Side-chain swaps in a minibinder against formate dehydrogenase

Target, from the major subunit of a bacterial formate dehydrogenase: MALIIVNGNPVEAHEGATVLEACLSNGIFIPNLCFLKERDHPHASCRLCFVEVEGYAAPVPSCTLEAKEGLKIRTDTPEVRRLQIAAFKLIMSGHPCHAKTCPTVKPCLLMRIAKHLGVGLSPKPYPKLERDVPDLVDFGVMYHVPIRCVLCGRCVFLCRQRNGKSLLTFARRGIETMVALFPEPGTDLRENCQNCRACVNACPTAALIWKE

Starting binder, 66 residues: GVLEEAREINDLDDFIFLLPRRGKEGVSQEELREATRLYFDKQGWPKDSIIFIRLMQMARTNVRHR

Predicted structure:
Amino acid sequence: MALIIVNGNPVEAHEGATVLEACLSNGIFIPNLCFLKERDHPHASCRLCFVEVEGYAAPVPSCTLEAKEGLKIRTDTPEVRRLQIAAFKLIMSGHPCHAKTCPTVKPCLLMRIAKHLGVGLSPKPYPKLERDVPDLVDFGVMYHVPIRCVLCGRCVFLCRQRNGKSLLTFARRGIETMVALFPEPGTDLRENCQNCRACVNACPTAALIWKE
Amino acid sequence: GVLEEAREINDLDDFIFLLPRRGKEGVSQEELREATRLYFDKQGWPKDSIIFIRLMQMARTNVRHR
Repeated sequence: MALIIVNGNPVEAHEGATVLEACLSNGIFIPNLCFLKERDHPHASCRLCFVEVEGYAAPVPSCTLEAKEGLKIRTDTPEVRRLQIAAFKLIMSGHPCHAKTCPTVKPCLLMRIAKHLGVGLSPKPYPKLERDVPDLVDFGVMYHVPIRCVLCGRCVFLCRQRNGKSLLTFARRGIETMVALFPEPGTDLRENCQNCRACVNACPTAALIWKE
Repeated sequence: GVLEEAREINDLDDFIFLLPRRGKEGVSQEELREATRLYFDKQGWPKDSIIFIRLMQMARTNVRHR
């Protein structure tokens, strides 16, 4: 057990916990898309979980920081907030949110982050990106809606963890990166996935939707 | 040029605004992408991150005429 100070308040952290995990477990929300308890090593892809640490020169991603005794953390400084808002709006520049028609359980993680940051879901003043992706991709047992995907990697990680191989993976590279499904020949996806569904359940934006 | 601007900018918001501005001024898609790589190298940020991918997408989109 370690005791860290977050925004002036003592917070208990279990041994080996990250600052992000310690904060979330104690009801202190820090914006994140890529966090998974199951992951041994931080992904740090979303660049939202920044905090200030007393004695450090710059904010650091809290998911990469071990919660050691005596750390003093600020989650709400102007510098942290400005960085989080910029990153969030940049993520939203490629995510067309249509709240009335979106099948996500509300509030979705993006809505929660927006509320926490005190901003809307619009990427303004950044331009909206036009993404040349299919409207819907049929993965057999599930649909993928690429325009909703925020590339957080939760689905890819969990699928590999539970299957020991990359059924779901990132395909292509760079700006064309997208989630794809590559089952080995002869795989019965219904049998394999029916009682798992980890990828669909972990998706924060309904970019993966289970078929009936 | 745009590469020197990328080296000087620290704030992410300022960098995000650099891309559309310089794209409208005729800076090539390839140069905007290189500016993005330089910015991330300076920041020490991973280039497999969603924000890197969004910036690379923004550089590509900003050179398209609409």

The site centres on a nonpolar helical surface formed by target L83, A86, A87, L90 and I91, flanked by loops that carry S45, R47, Y126, L129 and I175. The binder covers it with helix 2, helix 4 and the loop leading into each. Every structure and outcome here is computed, and none is measured. Each variant is made from the best design so far, called the parent, and compared with it.

1. Problem: Binder M58, in helix 4, rests against target P127 and L129. Does M58W represent an improvement in predicted binding? Solution: No, a regression, and the parent stays. The tryptophan keeps both contacts, reaches target L90 and Y126, and hydrogen-bonds to S93, while binder R54 loses its packing against target I91. The large ring may disturb its neighbours enough to outweigh the added contact.

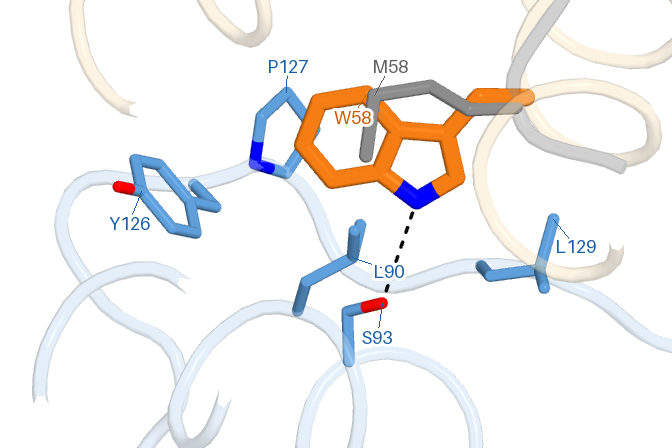
M58W with target L90, S93, Y126, P127 and L129; close-ups show the old side chain in gray, the new one in orange and target residues in blue. Each close-up shows one of several predicted models, with close polar atoms joined by dashes; the text goes by what most predictions agree on, which may be fewer bonds.

2. Problem: In helix 4, binder I51 touches target R47, A87, L90 and I91, while binder R54 lies against target L90, I91 and G94 and hydrogen-bonds to the I91 backbone. With I51Y/R54W, would modelled binding get stronger? Solution: No, it would weaken sharply. The binder can no longer be placed reliably. Two aromatic rings probably crowd the target helix, though neither swap can be blamed separately.

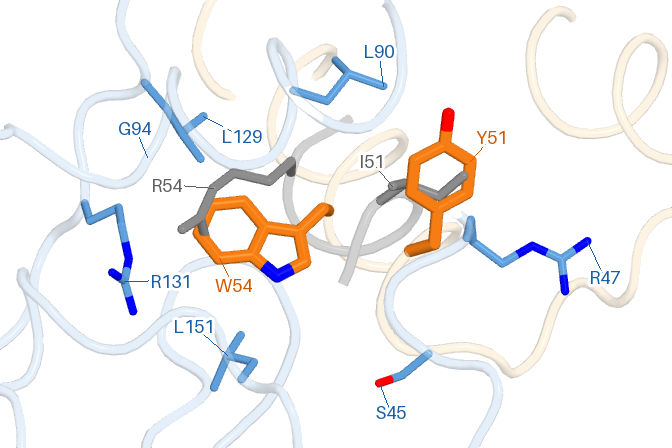
I51Y/R54W with target S45, R47, L90, G94, L129, R131 and L151.

3. Problem: Binder W45, in the loop before helix 4, sits against target R47, F50 and L83. Does W45V show enhanced predicted affinity over the parent? Solution: No, greatly diminished. No dependable binding arrangement emerges. Valine is probably too small to span the surface that the broad tryptophan ring covers.

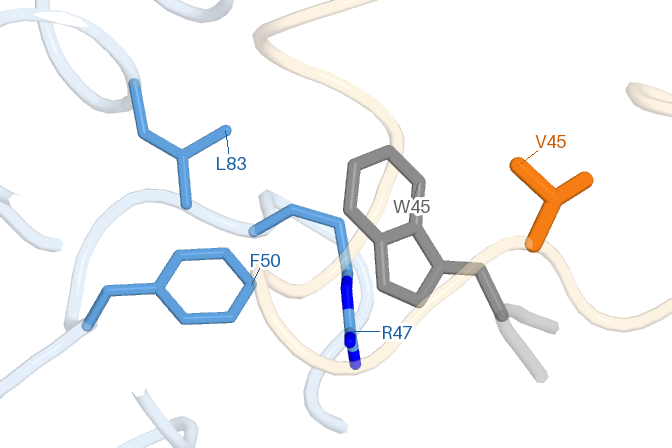
W45V laid onto the parent's pose, with target R47, F50 and L83.

4. Problem: Binder L55, in helix 4, touches target L90. Is L55M predicted to be a stronger binder than the parent, or a weaker one? Solution: A much weaker one. Methionine still touches target L90, so the contacts do not explain the loss. Its more flexible chain may support the binder's own packing less well.

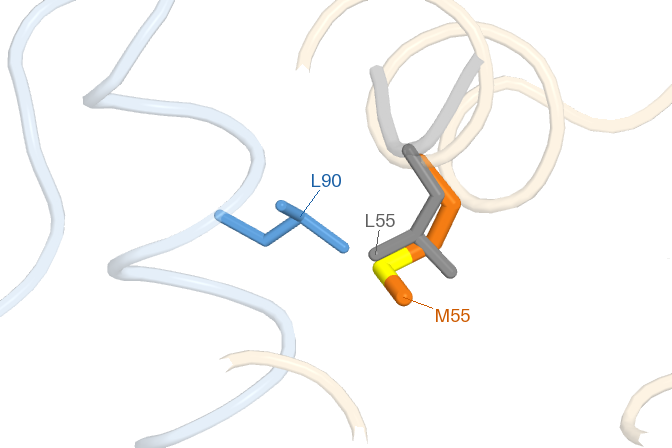
L55M with target L90.

5. Problem: Binder Q29 and Q43, in helix 3, make no lasting contact with the target. How does Q29E/Q43M change computed affinity? Solution: It probably raises it, and this variant becomes the parent. Neither new residue engages the target. Elsewhere, binder H65 meets target E130, while binder I53 and R60 lose their packing against target L151 and I175, respectively. An effect on the binder's fold is possible, but the contacts give no clear reason and the credit cannot be divided.

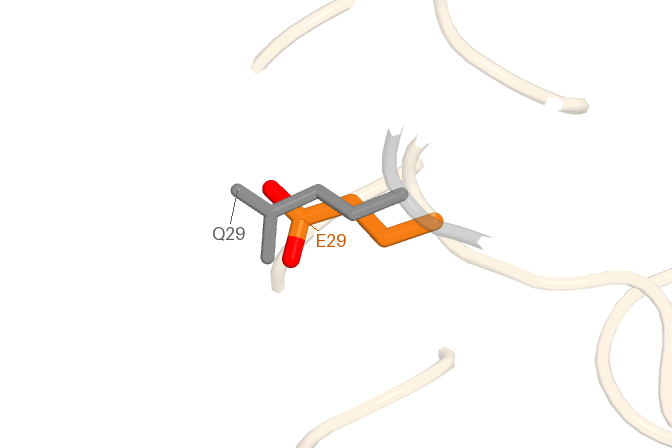
Q29E, with no target residue close enough to draw.

6. Problem: Binder S49, just before helix 4, lies against target S45. Does S49D represent an improvement in predicted binding? Solution: No, a large regression. The model finds no trustworthy placement. Aspartate may bring a poorly solvated charge into the close approach where neighbouring binder I50 meets the target backbone.

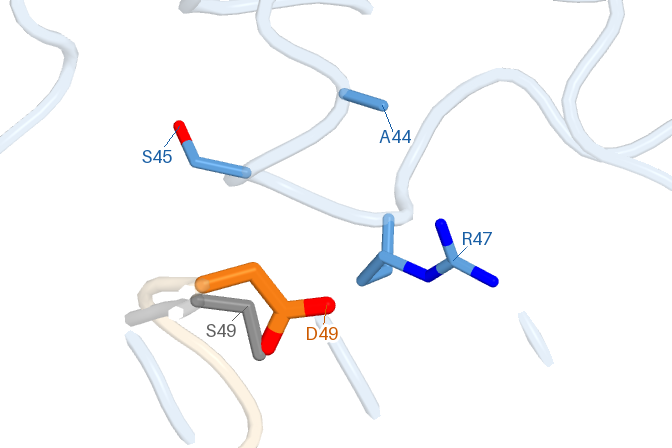
S49D with target A44, S45 and R47.

7. Problem: Binder I16, in helix 2, touches target A86, L90 and Y126, and binder Q57, in helix 4, touches target R131 and I175. If the binder carried I16L/Q57F, would its modelled binding get stronger? Solution: No, it would be far weaker. The pose becomes too uncertain to read contacts from. Altered branching at position 16, a bulky ring at 57, or both could spoil the fit.

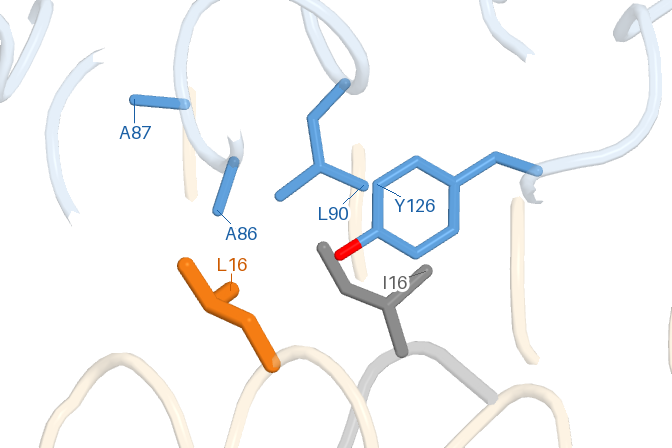
I16L with target A86, A87, L90 and Y126.

8. Problem: Binder I51 sits among target R47, A87, L90 and I91, and binder Q57 lies against target R131 and I175. Does I51F/Q57K show enhanced predicted affinity? Solution: No, much diminished. The phenylalanine loses target I91, the lysine keeps only I175, and the binder shifts. Binder L12, I16 and I50 lose target A87, A86 and C46, respectively, although binder R54 and M58 gain contacts. The ring may push the binder out of place, but the lysine could also contribute.

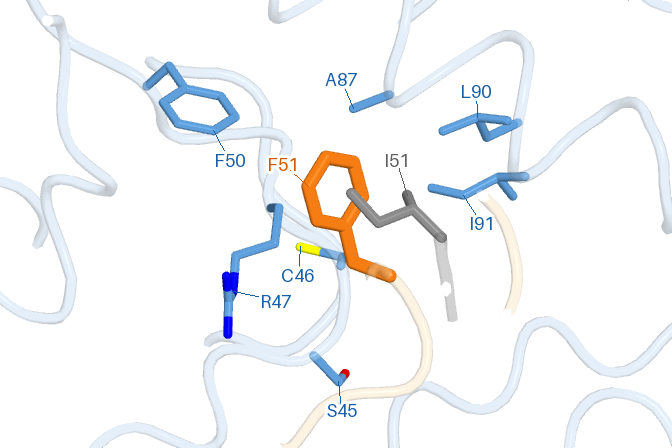
I51F with target S45, C46, R47, F50, A87, L90 and I91.

9. Problem: Binder R60, in helix 4, only grazes target I175. Is R60K expected to be a stronger binder than the parent, or a weaker one? Solution: Neither; it is predicted to bind equivalently, and the parent stays. Lysine also just brushes target I175, and binder H65 loses its packing against target E130. One long, positive side chain seems able to replace another at this edge.

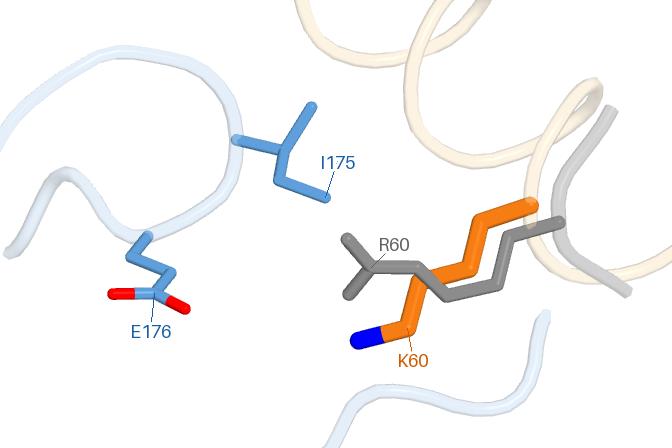
R60K with target I175 and E176.

10. Problem: Binder D13, in helix 2, hydrogen-bonds to target Y126. How does D13I change computed affinity? Solution: It probably lowers it a great deal. No reliable complex is obtained. An isoleucine side chain cannot accept a hydrogen bond, which suggests that this polar link helps to position helix 2.

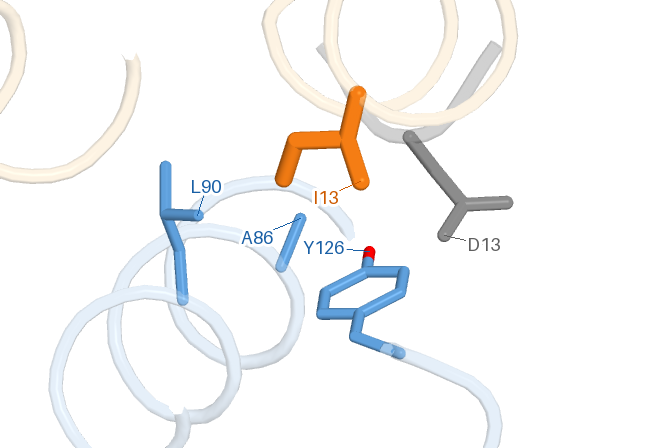
D13I laid onto the parent's pose, with target A86, L90 and Y126.

11. Problem: Binder H65, near the end of helix 4, touches and hydrogen-bonds to target E130. Does H65N represent an improvement? Solution: No; predicted binding is neither better nor worse, and the swap is not kept. Asparagine has no lasting target contact. Binder I50 gains a hydrogen bond to target S45 and binder R60 settles against target I175, while binder Q57 leaves target R131. The histidine's contact is apparently minor or easily offset.

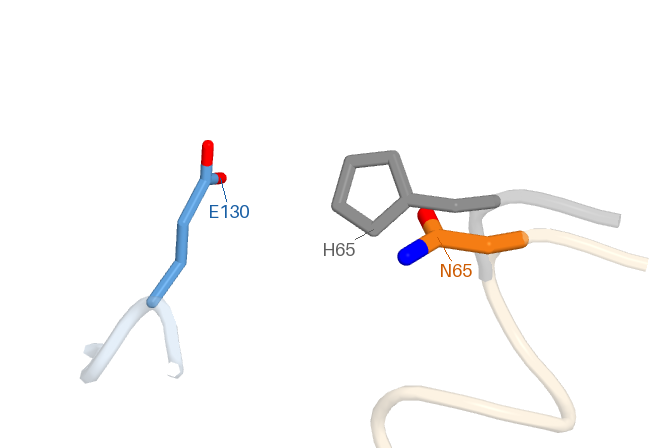
H65N with target E130.

12. Problem: Binder D11, just before helix 2, forms a salt bridge with target R82, and binder R64, in helix 4, skims target E130. With D11P/R64K, would modelled binding get stronger? Solution: No, it would weaken severely. The binder's placement becomes uncertain. Proline removes a charge and restricts the backbone, making it the likelier cause, but the pair does not isolate it.

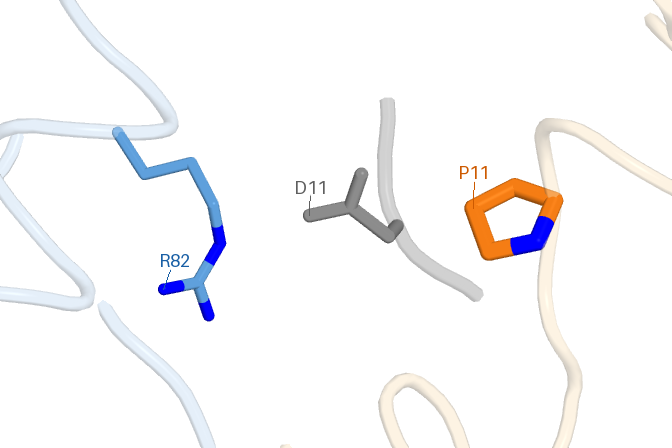
D11P laid onto the parent's pose, with target R82.

13. Problem: Binder N62, in helix 4, has no regular partner on the target. Does N62L show enhanced predicted affinity? Solution: Yes, enhanced, and it becomes the parent. Leucine has no such partner either, but binder R60 gains a salt bridge to target D132, binder I53 meets target L151, and binder I50 gains a hydrogen bond to target S45. Leucine favors helices more than asparagine does, so it may act by steadying helix 4.

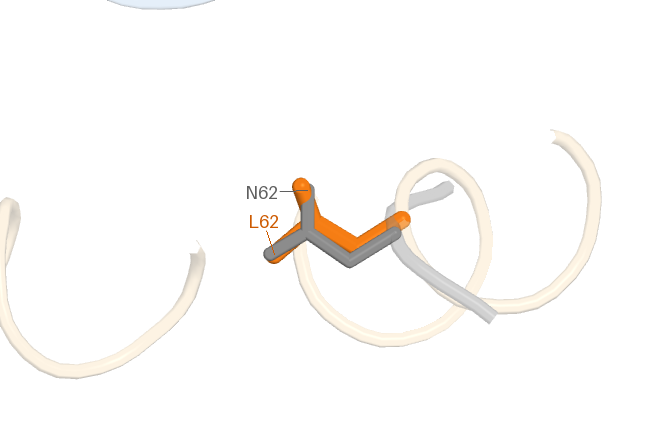
N62L, with no target residue close enough to draw.

14. Problem: Binder P20, in helix 2, makes no consistent target contact. Is P20M predicted to be a stronger binder than the parent, or a weaker one? Solution: A stronger binder, and it is carried forward. Methionine reaches target Y126 and P127, while binder I16 loses target A86 and binder F17 loses target Y126. Its flexible nonpolar chain probably suits those two rings, and removing a proline may also help the helix.

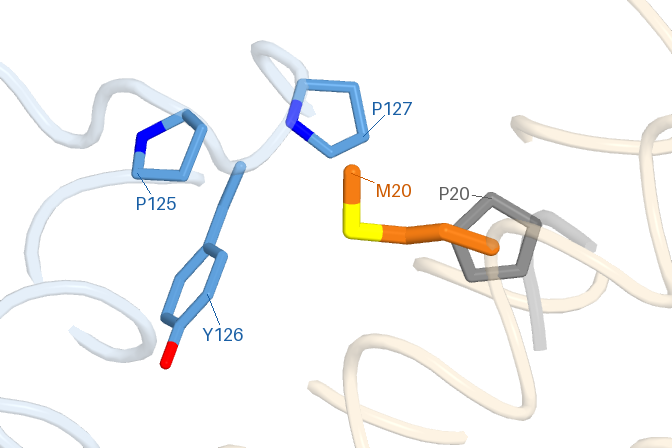
P20M with target P125, Y126 and P127.

15. Problem: Binder G23, in helix 2, has no lasting target contact, whereas binder I51 touches target R47, A87, L90 and I91. How does G23A/I51L change computed affinity? Solution: It probably leaves it unchanged, so the parent stays. Alanine remains off the interface, and leucine keeps the same partners as isoleucine, with some rearrangement along helix 4. Position 51 seems to accept an aliphatic side chain of similar size, although the two swaps could offset each other.

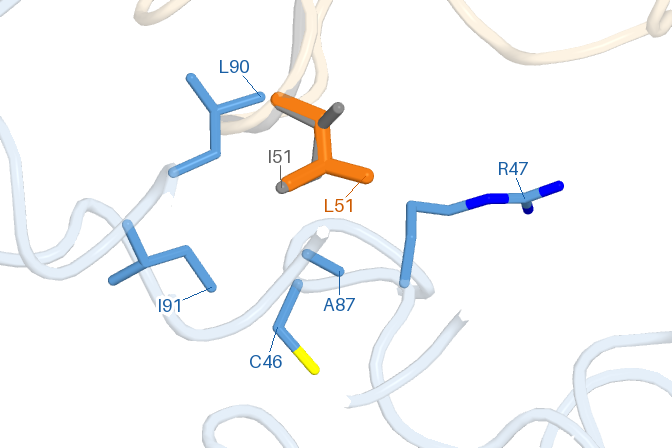
I51L with target C46, R47, A87, L90 and I91.

16. Problem: Binder L12, in helix 2, rests on target L83, A86 and A87. Binder I50, in helix 4, touches target C46, I91 and V150, and its backbone hydrogen-bonds to target S45. Does L12Y/I50N improve predicted binding? Solution: No, it is a large regression. Tyrosine loses target L83. Asparagine keeps the backbone bonds, touches target S45 and L151 and bonds to the V150 backbone, but gives up isoleucine's nonpolar contacts. Binder D13 also loses its bond to target Y126. More polar side chains probably suit these greasy patches poorly, though each swap's share is unknown.

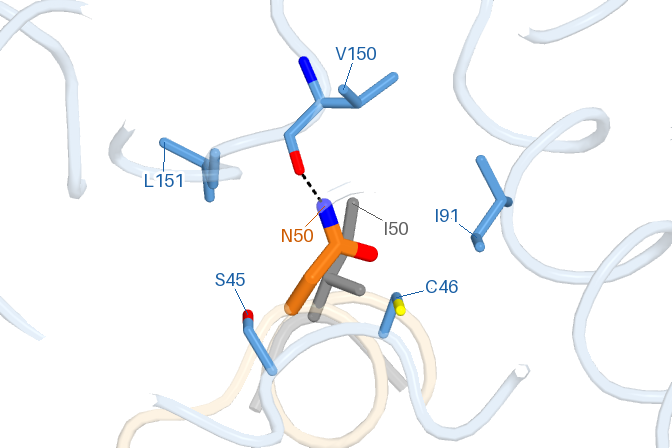
I50N with target S45, C46, I91, V150 and L151.

17. Problem: Binder D13 hydrogen-bonds to target Y126. If the binder carried D13E, would its modelled binding get stronger? Solution: No, it would stay about the same, and the parent is retained. Glutamate keeps the bond and adds a salt bridge to target R82, which binder D11 already engages. Set beside D13I, this suggests that the carboxylate matters more than the chain's length.

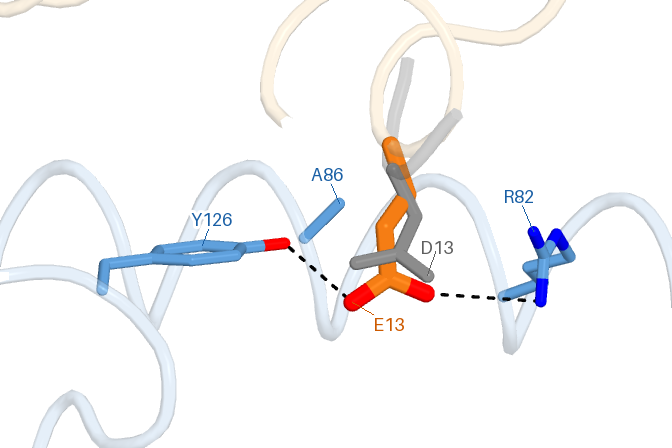
D13E with target R82, A86 and Y126.

The best design overall carries P20M/Q29E/Q43M/N62L and is predicted to bind far better than the start, with a confidently modelled interface.

Its sequence: GVLEEAREINDLDDFIFLLMRRGKEGVSEEELREATRLYFDKMGWPKDSIIFIRLMQMARTLVRHR

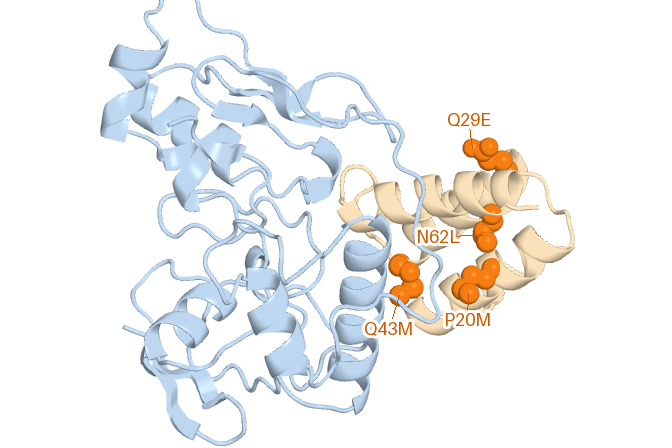
The final complex, with the target in pale blue, the binder in pale orange and the side chains that differ from the start as orange spheres.

For this target, the predictions favor a closely fitted nonpolar centre. Binder L12, I16, I50, I51 and L55 supply branched aliphatic side chains against the target surface from L83 to I91, and binder W45 supplies a broad ring across target R47, F50 and L83. Methionines at binder positions 20 and 58 suit the target loop from Y126 to L129.

Around that centre, they favor an acidic residue at binder position 13 for target Y126, with binder D11 kept opposite target R82 and a small, neutral serine at binder position 49. Away from direct contact, they favor binder L62 and the E29/M43 pair, while positions 60 and 65 tolerate the swaps tried.

The predictions argue against shrinking binder W45, putting aspartate at 49, making 13 nonpolar, or using methionine at 55 or tryptophan at 58. Aromatic rings at binder positions 12, 51, 54 and 57, asparagine at 50 and proline at 11 also look risky, though that evidence comes only from paired swaps.